Side-chain replacements in a nanobody against a VapC family toxin

The target is a type II toxin-antitoxin system VapC family toxin from an Acidobacteriota bacterium: MRILLDTHVLIWYLEGNQGLSRTNRQKIVDPDNEIFFSLAGFWEIAIKAGTNKLKISRSLSEILQQLSAQSIQVLNIQPGHILQLATLPFHHRDPFDRMMIAQAQVEFLPVLTHDSAFADYGIKLI

The starting nanobody binder, numbered sequentially rather than by an antibody scheme: QVQLVESGGGSVQPGGSLRLSCVVSGYTDSIYAVGWFRQVPGKGLEWVSGIDLDDDFQYYADSVKGRFTISQDNAKNTVYLQMNSLKPEDTAMYYCAAYDKNRPPTLDNAYWGKGTQVTVSS

Modelled complex:
Amino acid sequence: MRILLDTHVLIWYLEGNQGLSRTNRQKIVDPDNEIFFSLAGFWEIAIKAGTNKLKISRSLSEILQQLSAQSIQVLNIQPGHILQLATLPFHHRDPFDRMMIAQAQVEFLPVLTHDSAFADYGIKLI
Amino acid sequence: QVQLVESGGGSVQPGGSLRLSCVVSGYTDSIYAVGWFRQVPGKGLEWVSGIDLDDDFQYYADSVKGRFTISQDNAKNTVYLQMNSLKPEDTAMYYCAAYDKNRPPTLDNAYWGKGTQVTVSS
Repeated sequence: MRILLDTHVLIWYLEGNQGLSRTNRQKIVDPDNEIFFSLAGFWEIAIKAGTNKLKISRSLSEILQQLSAQSIQVLNIQPGHILQLATLPFHHRDPFDRMMIAQAQVEFLPVLTHDSAFADYGIKLI
Repeated sequence: QVQLVESGGGSVQPGGSLRLSCVVSGYTDSIYAVGWFRQVPGKGLEWVSGIDLDDDFQYYADSVKGRFTISQDNAKNTVYLQMNSLKPEDTAMYYCAAYDKNRPPTLDNAYWGKGTQVTVSS
């Protein structure tokens, strides 16, 4: 299964935080699953860590190293994702989450998230 | 190689219905999803709908939700797009795309059909 992680899930996974359930952690480590993290989520971390709106214990370079070591693939942003983003209704206002939603729609990717607002966009949630 | 052939396009009056078909052939064992896109000349591609072939999970753009229904017949390797309550703004070339689990999830890596024209006008 191919799975797109939201930003909080990625951070919880990398830090070993108990906010991520054992079942969901097992899905991320399962070698039969391909795990993706959006470039938009990286951008979110850079901005929100600089303003204290997101608590993280790691530098951006450490996070990049861990993604590679954990075989978590970065999903790049393409023009088609931006075009889809422009059509989204405003059930969710966070621009980074809106980009992840657009990518999940166009690429048919299930999303592992704790944010129930993602459900309003008709994407598959894990 | 994977090949896609769209059919079922045509001309219809506003409020009418059409059913598009996308037949997927070739080495299809790794195809996990099929999507529909549309394009008006001089504009970019617009995502319309998609289906996960393993569990039938259905995706819809807000502009077509409630009017279009996507489905599959795996015995025929065919994905259908039932289009009801058609509007002039639905006029476009419709393309299907197939997604391969052995390729990165990007539009550049999808297999594409040649398209079928849908025209909605009085």

All structures and effects here come from computed predictions, not measurements.

Trial 1. The replacement p.Thr106Ser, placed in CDR3 of the starting design, shifts predicted binding very favorably. Threonine packs against target Gln78, whereas serine hydrogen-bonds to it, and both make a backbone hydrogen bond to target Glu107. Binder Leu107 and Asp108 also gain bonds to Gln78, so losing the methyl group may let the loop settle closer. This variant becomes the template, the design on which further replacements are made.

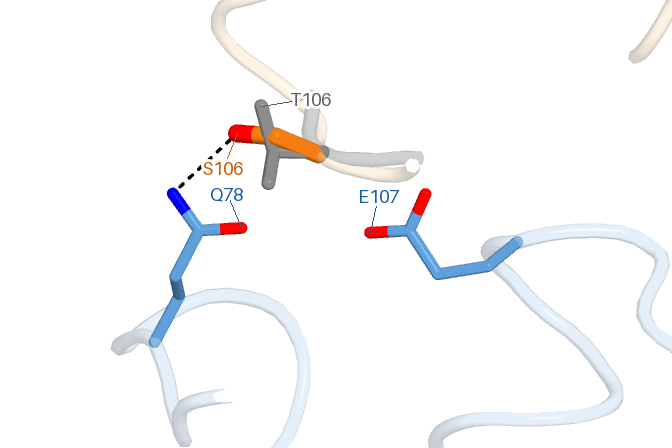
Replacement p.Thr106Ser beside Gln78 and Glu107, with the old side chain gray, the new one orange and target residues blue. The close-ups each come from a single predicted structure, whose polar contacts are dashed; some don't hold up in repeat predictions, and the text doesn't count them.

Trial 2. In CDR3, p.Pro104Gly leaves the binder's predicted hold looser than the template's. Either residue only grazes target Arg2, but binder Arg103 and Pro105 lose their contacts with that arginine, and Tyr32 loses its bond to the target Glu107 backbone. Proline probably serves by stiffening the loop, and it stays.

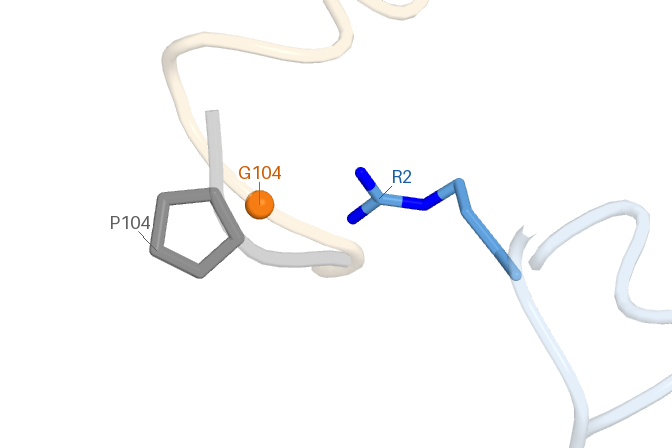
Replacement p.Pro104Gly with target Arg2.

Trial 3. Grafting p.Arg103Glu and p.Pro105Tyr onto the template's CDR3 greatly loosens its modelled grip. Position 103 loses its backbone bond to target Arg2. Proline at 105 nestles among target Arg2, Phe36, Leu75, Glu107 and Leu109, while tyrosine retains only Leu75. The larger ring may not fit, though the charge reversal could also contribute. Neither replacement is kept.

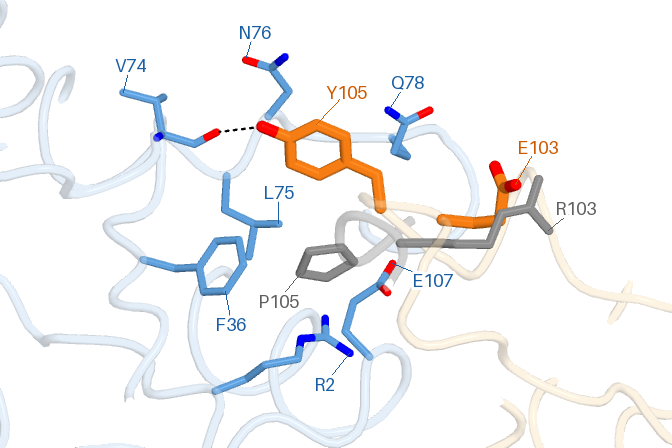
Replacements p.Arg103Glu and p.Pro105Tyr with target residues including Arg2, Phe36, Leu75 and Glu107.

Trial 4. With p.Asp108Trp in CDR3, predicted binding gets worse. Aspartate's hydrogen bond to target Gln78 gives way to tryptophan packing on target Pro79, and binder Leu107 also loses its backbone bond to Gln78. The new packing apparently cannot repay the lost polar contacts, so aspartate remains.

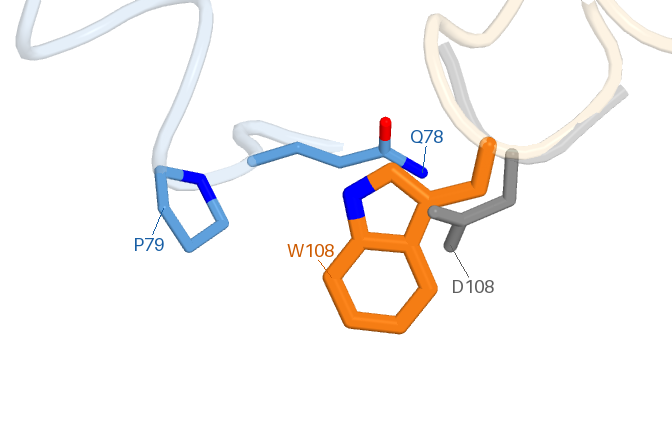
Replacement p.Asp108Trp with target Gln78 and Pro79.

Trial 5. For the CDR2 variant p.Asp52Leu, we'd expect stronger binding than the template's. Aspartate forms a salt bridge with target Lys124; leucine instead packs on target Phe108 and Pro110. Binder Trp47 gains contacts with Phe108 and the target Gln105 backbone, although some contacts elsewhere disappear. This nonpolar patch seems to suit a hydrocarbon better than a charge, especially as binder Asp55 already pairs with Lys124. Leu52 joins the template.

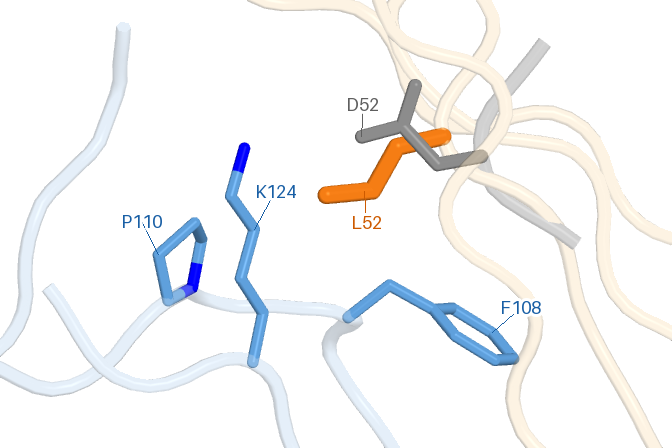
Replacement p.Asp52Leu with target Phe108, Pro110 and Lys124.

Trial 6. Placed in the template's CDR3, p.Lys101Arg leaves predicted binding about where it was. Both residues bond to target Arg2 through their backbone, which plausibly explains why swapping one long, positive side chain for another matters little. The template keeps lysine.

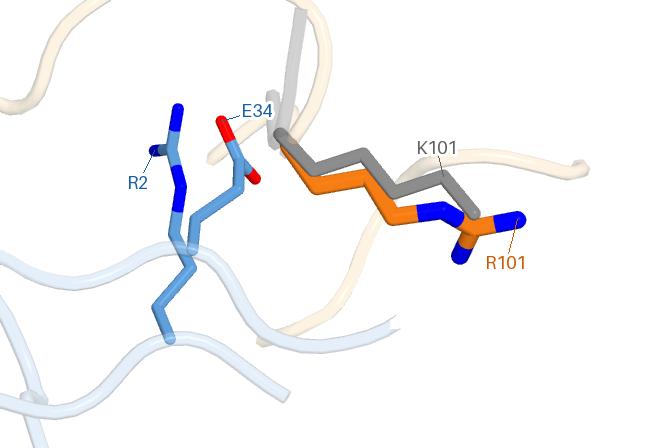
Replacement p.Lys101Arg with target Arg2 and Glu34.

Trial 7. Together, p.Tyr59Trp in CDR2 and p.Leu107Gln in CDR3 leave the computed hold much looser. Tryptophan extends tyrosine's packing on target Phe108 and Ile123 to Leu109 and Lys124, but binder Leu52 loses touch with Phe108. Glutamine keeps the backbone bond to target Glu107 while giving up leucine's packing on target Gly80. This trial cannot apportion the loss, and both replacements are dropped.

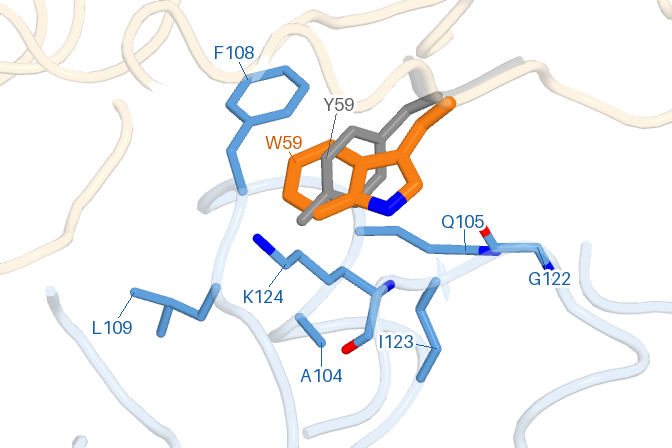
Replacement p.Tyr59Trp with target residues including Phe108, Leu109, Ile123 and Lys124.

Trial 8. Grafting p.Gly50Arg in CDR2 and p.Pro105Leu in CDR3 onto the template sharply weakens its predicted grip. The variant cannot be placed reliably on the target, so its contacts are unknown. Arginine may crowd target Phe108, which glycine just brushes, or leucine may disrupt proline's fit against target Phe36 and Leu75. The template is unchanged.

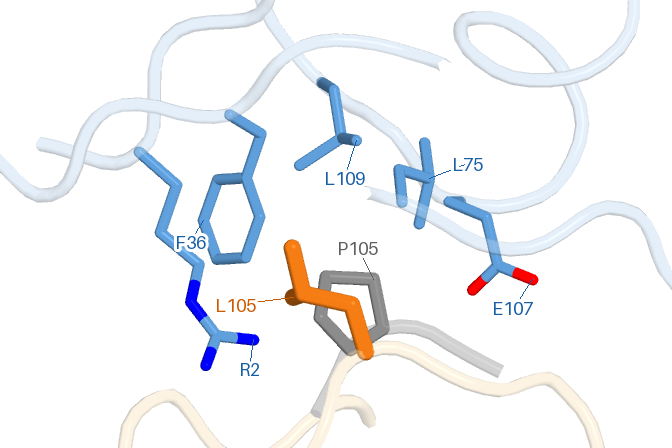
Replacement p.Pro105Leu, laid onto the earlier design's pose, with target Arg2, Phe36, Leu75, Glu107 and Leu109.

Trial 9. When it comes to p.Tyr99Phe with p.Asp100Thr, both in CDR3, modelled binding gets better. Phenylalanine loses tyrosine's hydrogen bond and packing with target Val106 but still rests on target Glu107 and Phe108. Threonine preserves aspartate's backbone bond to target Arg2. Binder Tyr32 gains packing on target Phe108 and Leu109, and Asn102 gains a backbone bond to target Glu34, while Lys101 and Leu107 give up contacts. A repacking around Phe108 may explain the gain, but neither replacement can be credited alone. Both enter the template.

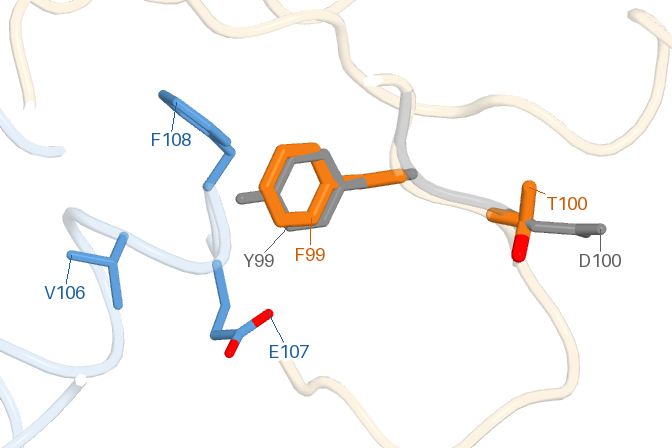
Replacements p.Tyr99Phe and p.Asp100Thr with target Val106, Glu107 and Phe108.

Trial 10. For p.Tyr59Glu in CDR2, we'd expect weaker binding than the template's. Tyrosine's ring lies against target Phe108 and Ile123, whereas glutamate scarcely reaches them. Hydrogen bonds appear elsewhere, including one from binder Asp62 to target His91, but evidently do not make up for the lost hydrophobic packing. Tyrosine stays.

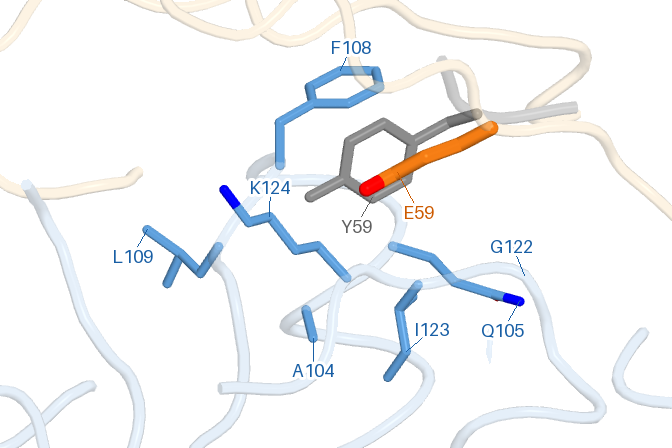
Replacement p.Tyr59Glu with target residues including Phe108, Ile123 and Lys124.

Trial 11. Introduced into the template's CDR3, p.Asn102Trp leaves predicted binding essentially unmoved. Asparagine's backbone bond to target Glu34 disappears, and tryptophan only skims Glu34 and target Arg2. That bond thus seems to contribute little. The template retains asparagine.

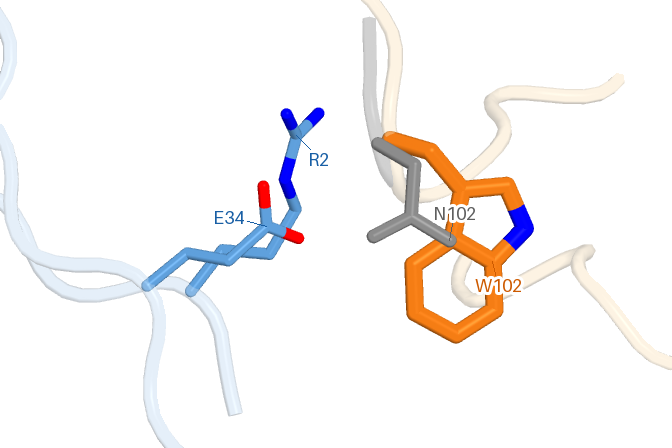
Replacement p.Asn102Trp with target Arg2 and Glu34.

Trial 12. In CDR3, p.Phe99Val leaves the predicted hold far looser than the template's. Valine still meets target Phe108 but no longer packs on target Glu107. Binder Tyr32 also loses its bond to the Glu107 backbone and its packing on target Phe108 and Leu109. Although contacts form elsewhere, the aromatic ring appears necessary to fill this space and support Tyr32, and it is kept.

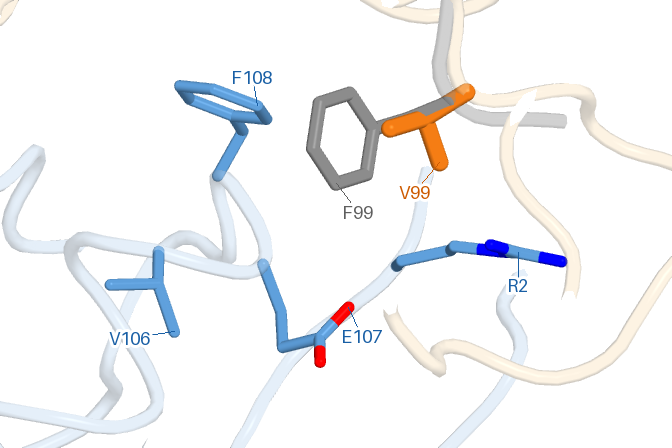
Replacement p.Phe99Val with target Arg2, Val106, Glu107 and Phe108.

Trial 13. Grafting p.Leu52Trp in CDR2 and p.Phe99Tyr in CDR3 onto the template greatly loosens its computed grip. Tryptophan adds target Leu109 to leucine's contacts, and tyrosine restores the bond to the target Val106 backbone. Binder Phe37 and Tyr59 gain contacts too, yet Tyr32 suffers the same losses as in trial 12. Either enlarged side chain might displace it. Neither is carried forward.

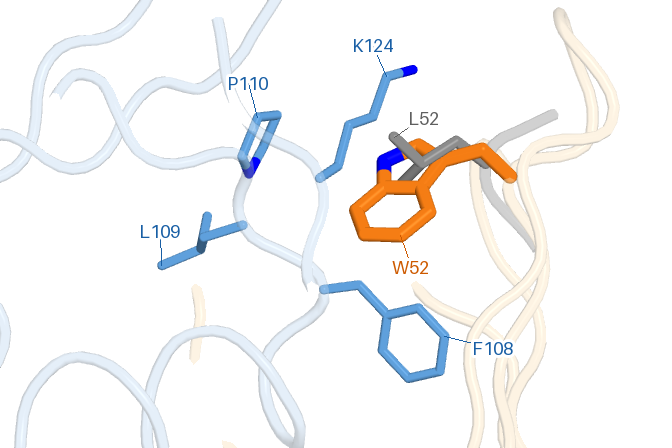
Replacement p.Leu52Trp with target Phe108, Leu109, Pro110 and Lys124.

Trial 14. With p.Asn102Tyr in CDR3, predicted binding stays roughly where it was. Tyrosine keeps the backbone bond to target Glu34 and adds packing against it. Together with trial 11, this suggests a tolerant position where aromatic bulk earns little. Asparagine remains.

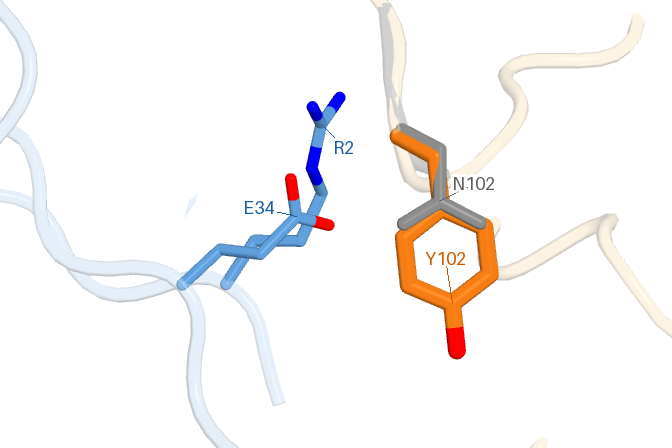
Replacement p.Asn102Tyr with target Arg2 and Glu34.

Trial 15. For the CDR3 variant p.Pro105Gly, we'd expect binding to fall below the template's. Proline's close fit among target Arg2, Phe36, Leu75, Glu107 and Leu109 dwindles to glancing contacts, and binder Thr100 loses its backbone bond to Arg2. Proline probably supplies both compact packing and rigidity, consistent with the paired trials that put tyrosine or leucine here. It stays.

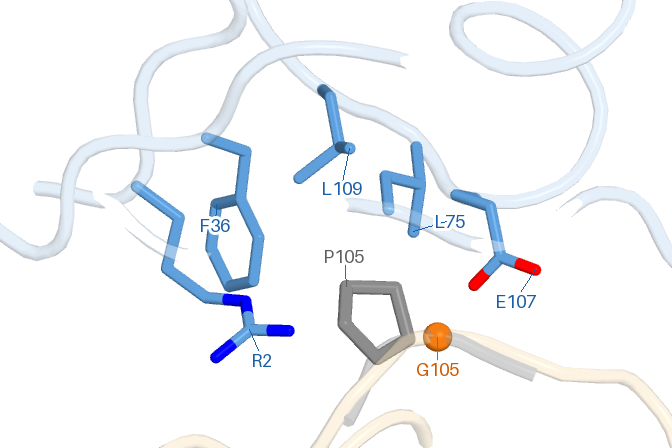
Replacement p.Pro105Gly with target Arg2, Phe36, Leu75, Glu107 and Leu109.

Trial 16. Placed alone in the template's CDR2, p.Tyr59Trp shifts predicted binding unfavorably. Tryptophan again reaches target Leu109 and Lys124 as well as Phe108 and Ile123, and binder Ser106 regains a bond to target Gln78. These contacts do not explain the decline. The loss is smaller than in trial 7, hinting that p.Leu107Gln also hurt there, although the templates differ. Tyrosine is retained.

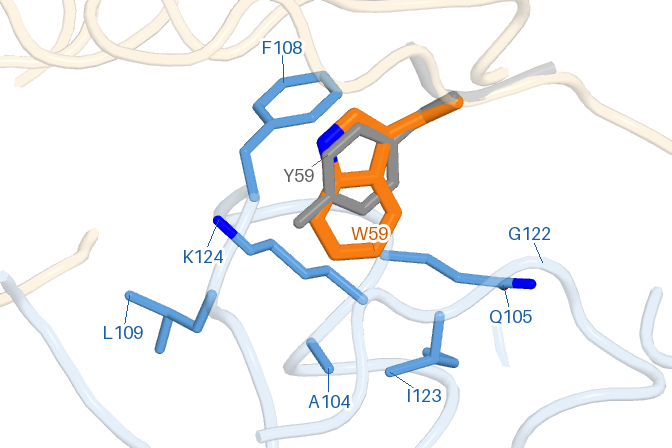
Replacement p.Tyr59Trp with target residues including Phe108, Leu109, Ile123 and Lys124.

The best design is the template from trial 9, carrying p.Asp52Leu, p.Tyr99Phe, p.Asp100Thr and p.Thr106Ser. It has a confidently modelled interface and is predicted to bind far better than the start.

Its sequence is: QVQLVESGGGSVQPGGSLRLSCVVSGYTDSIYAVGWFRQVPGKGLEWVSGILLDDDFQYYADSVKGRFTISQDNAKNTVYLQMNSLKPEDTAMYYCAAFTKNRPPSLDNAYWGKGTQVTVSS

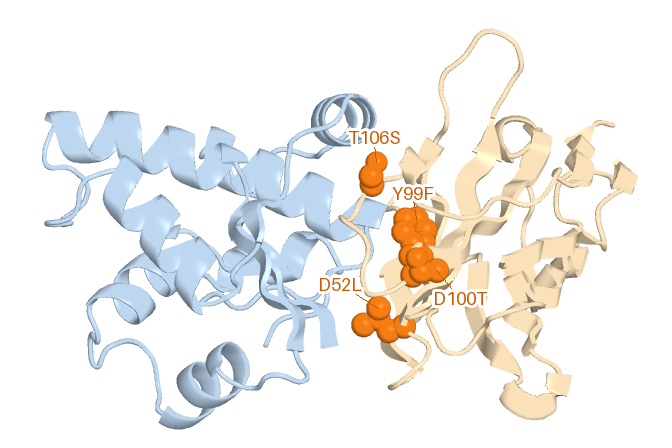
The final complex, with the target pale blue, the binder pale orange and side chains that differ from the start as orange spheres.

The predictions favor a binder that surrounds target Phe108 with well-fitted nonpolar and aromatic side chains. Binder Tyr32, Ala33, Phe37, Trp47, Leu52, Tyr59 and Phe99 form this cluster, while Phe57 and Asp55 meet target Lys124 through packing and a salt bridge. On the binder, position 52 prefers leucine to aspartate, 59 prefers tyrosine to tryptophan or glutamate, and 99 appears to need an aromatic ring.

In CDR3, the predictions favor prolines at 104 and 105, a small serine at 106 and aspartate over tryptophan at 108, with the loop's backbone bonding to target Arg2 and Glu107. Positions 101 and 102 tolerate the replacements tried. The predictions argue against glycine in place of either proline, shrinking residue 99 and, less certainly because these changes came in pairs, added bulk at 50, 52 or 105. Fit appears to matter more to this target than touching additional residues.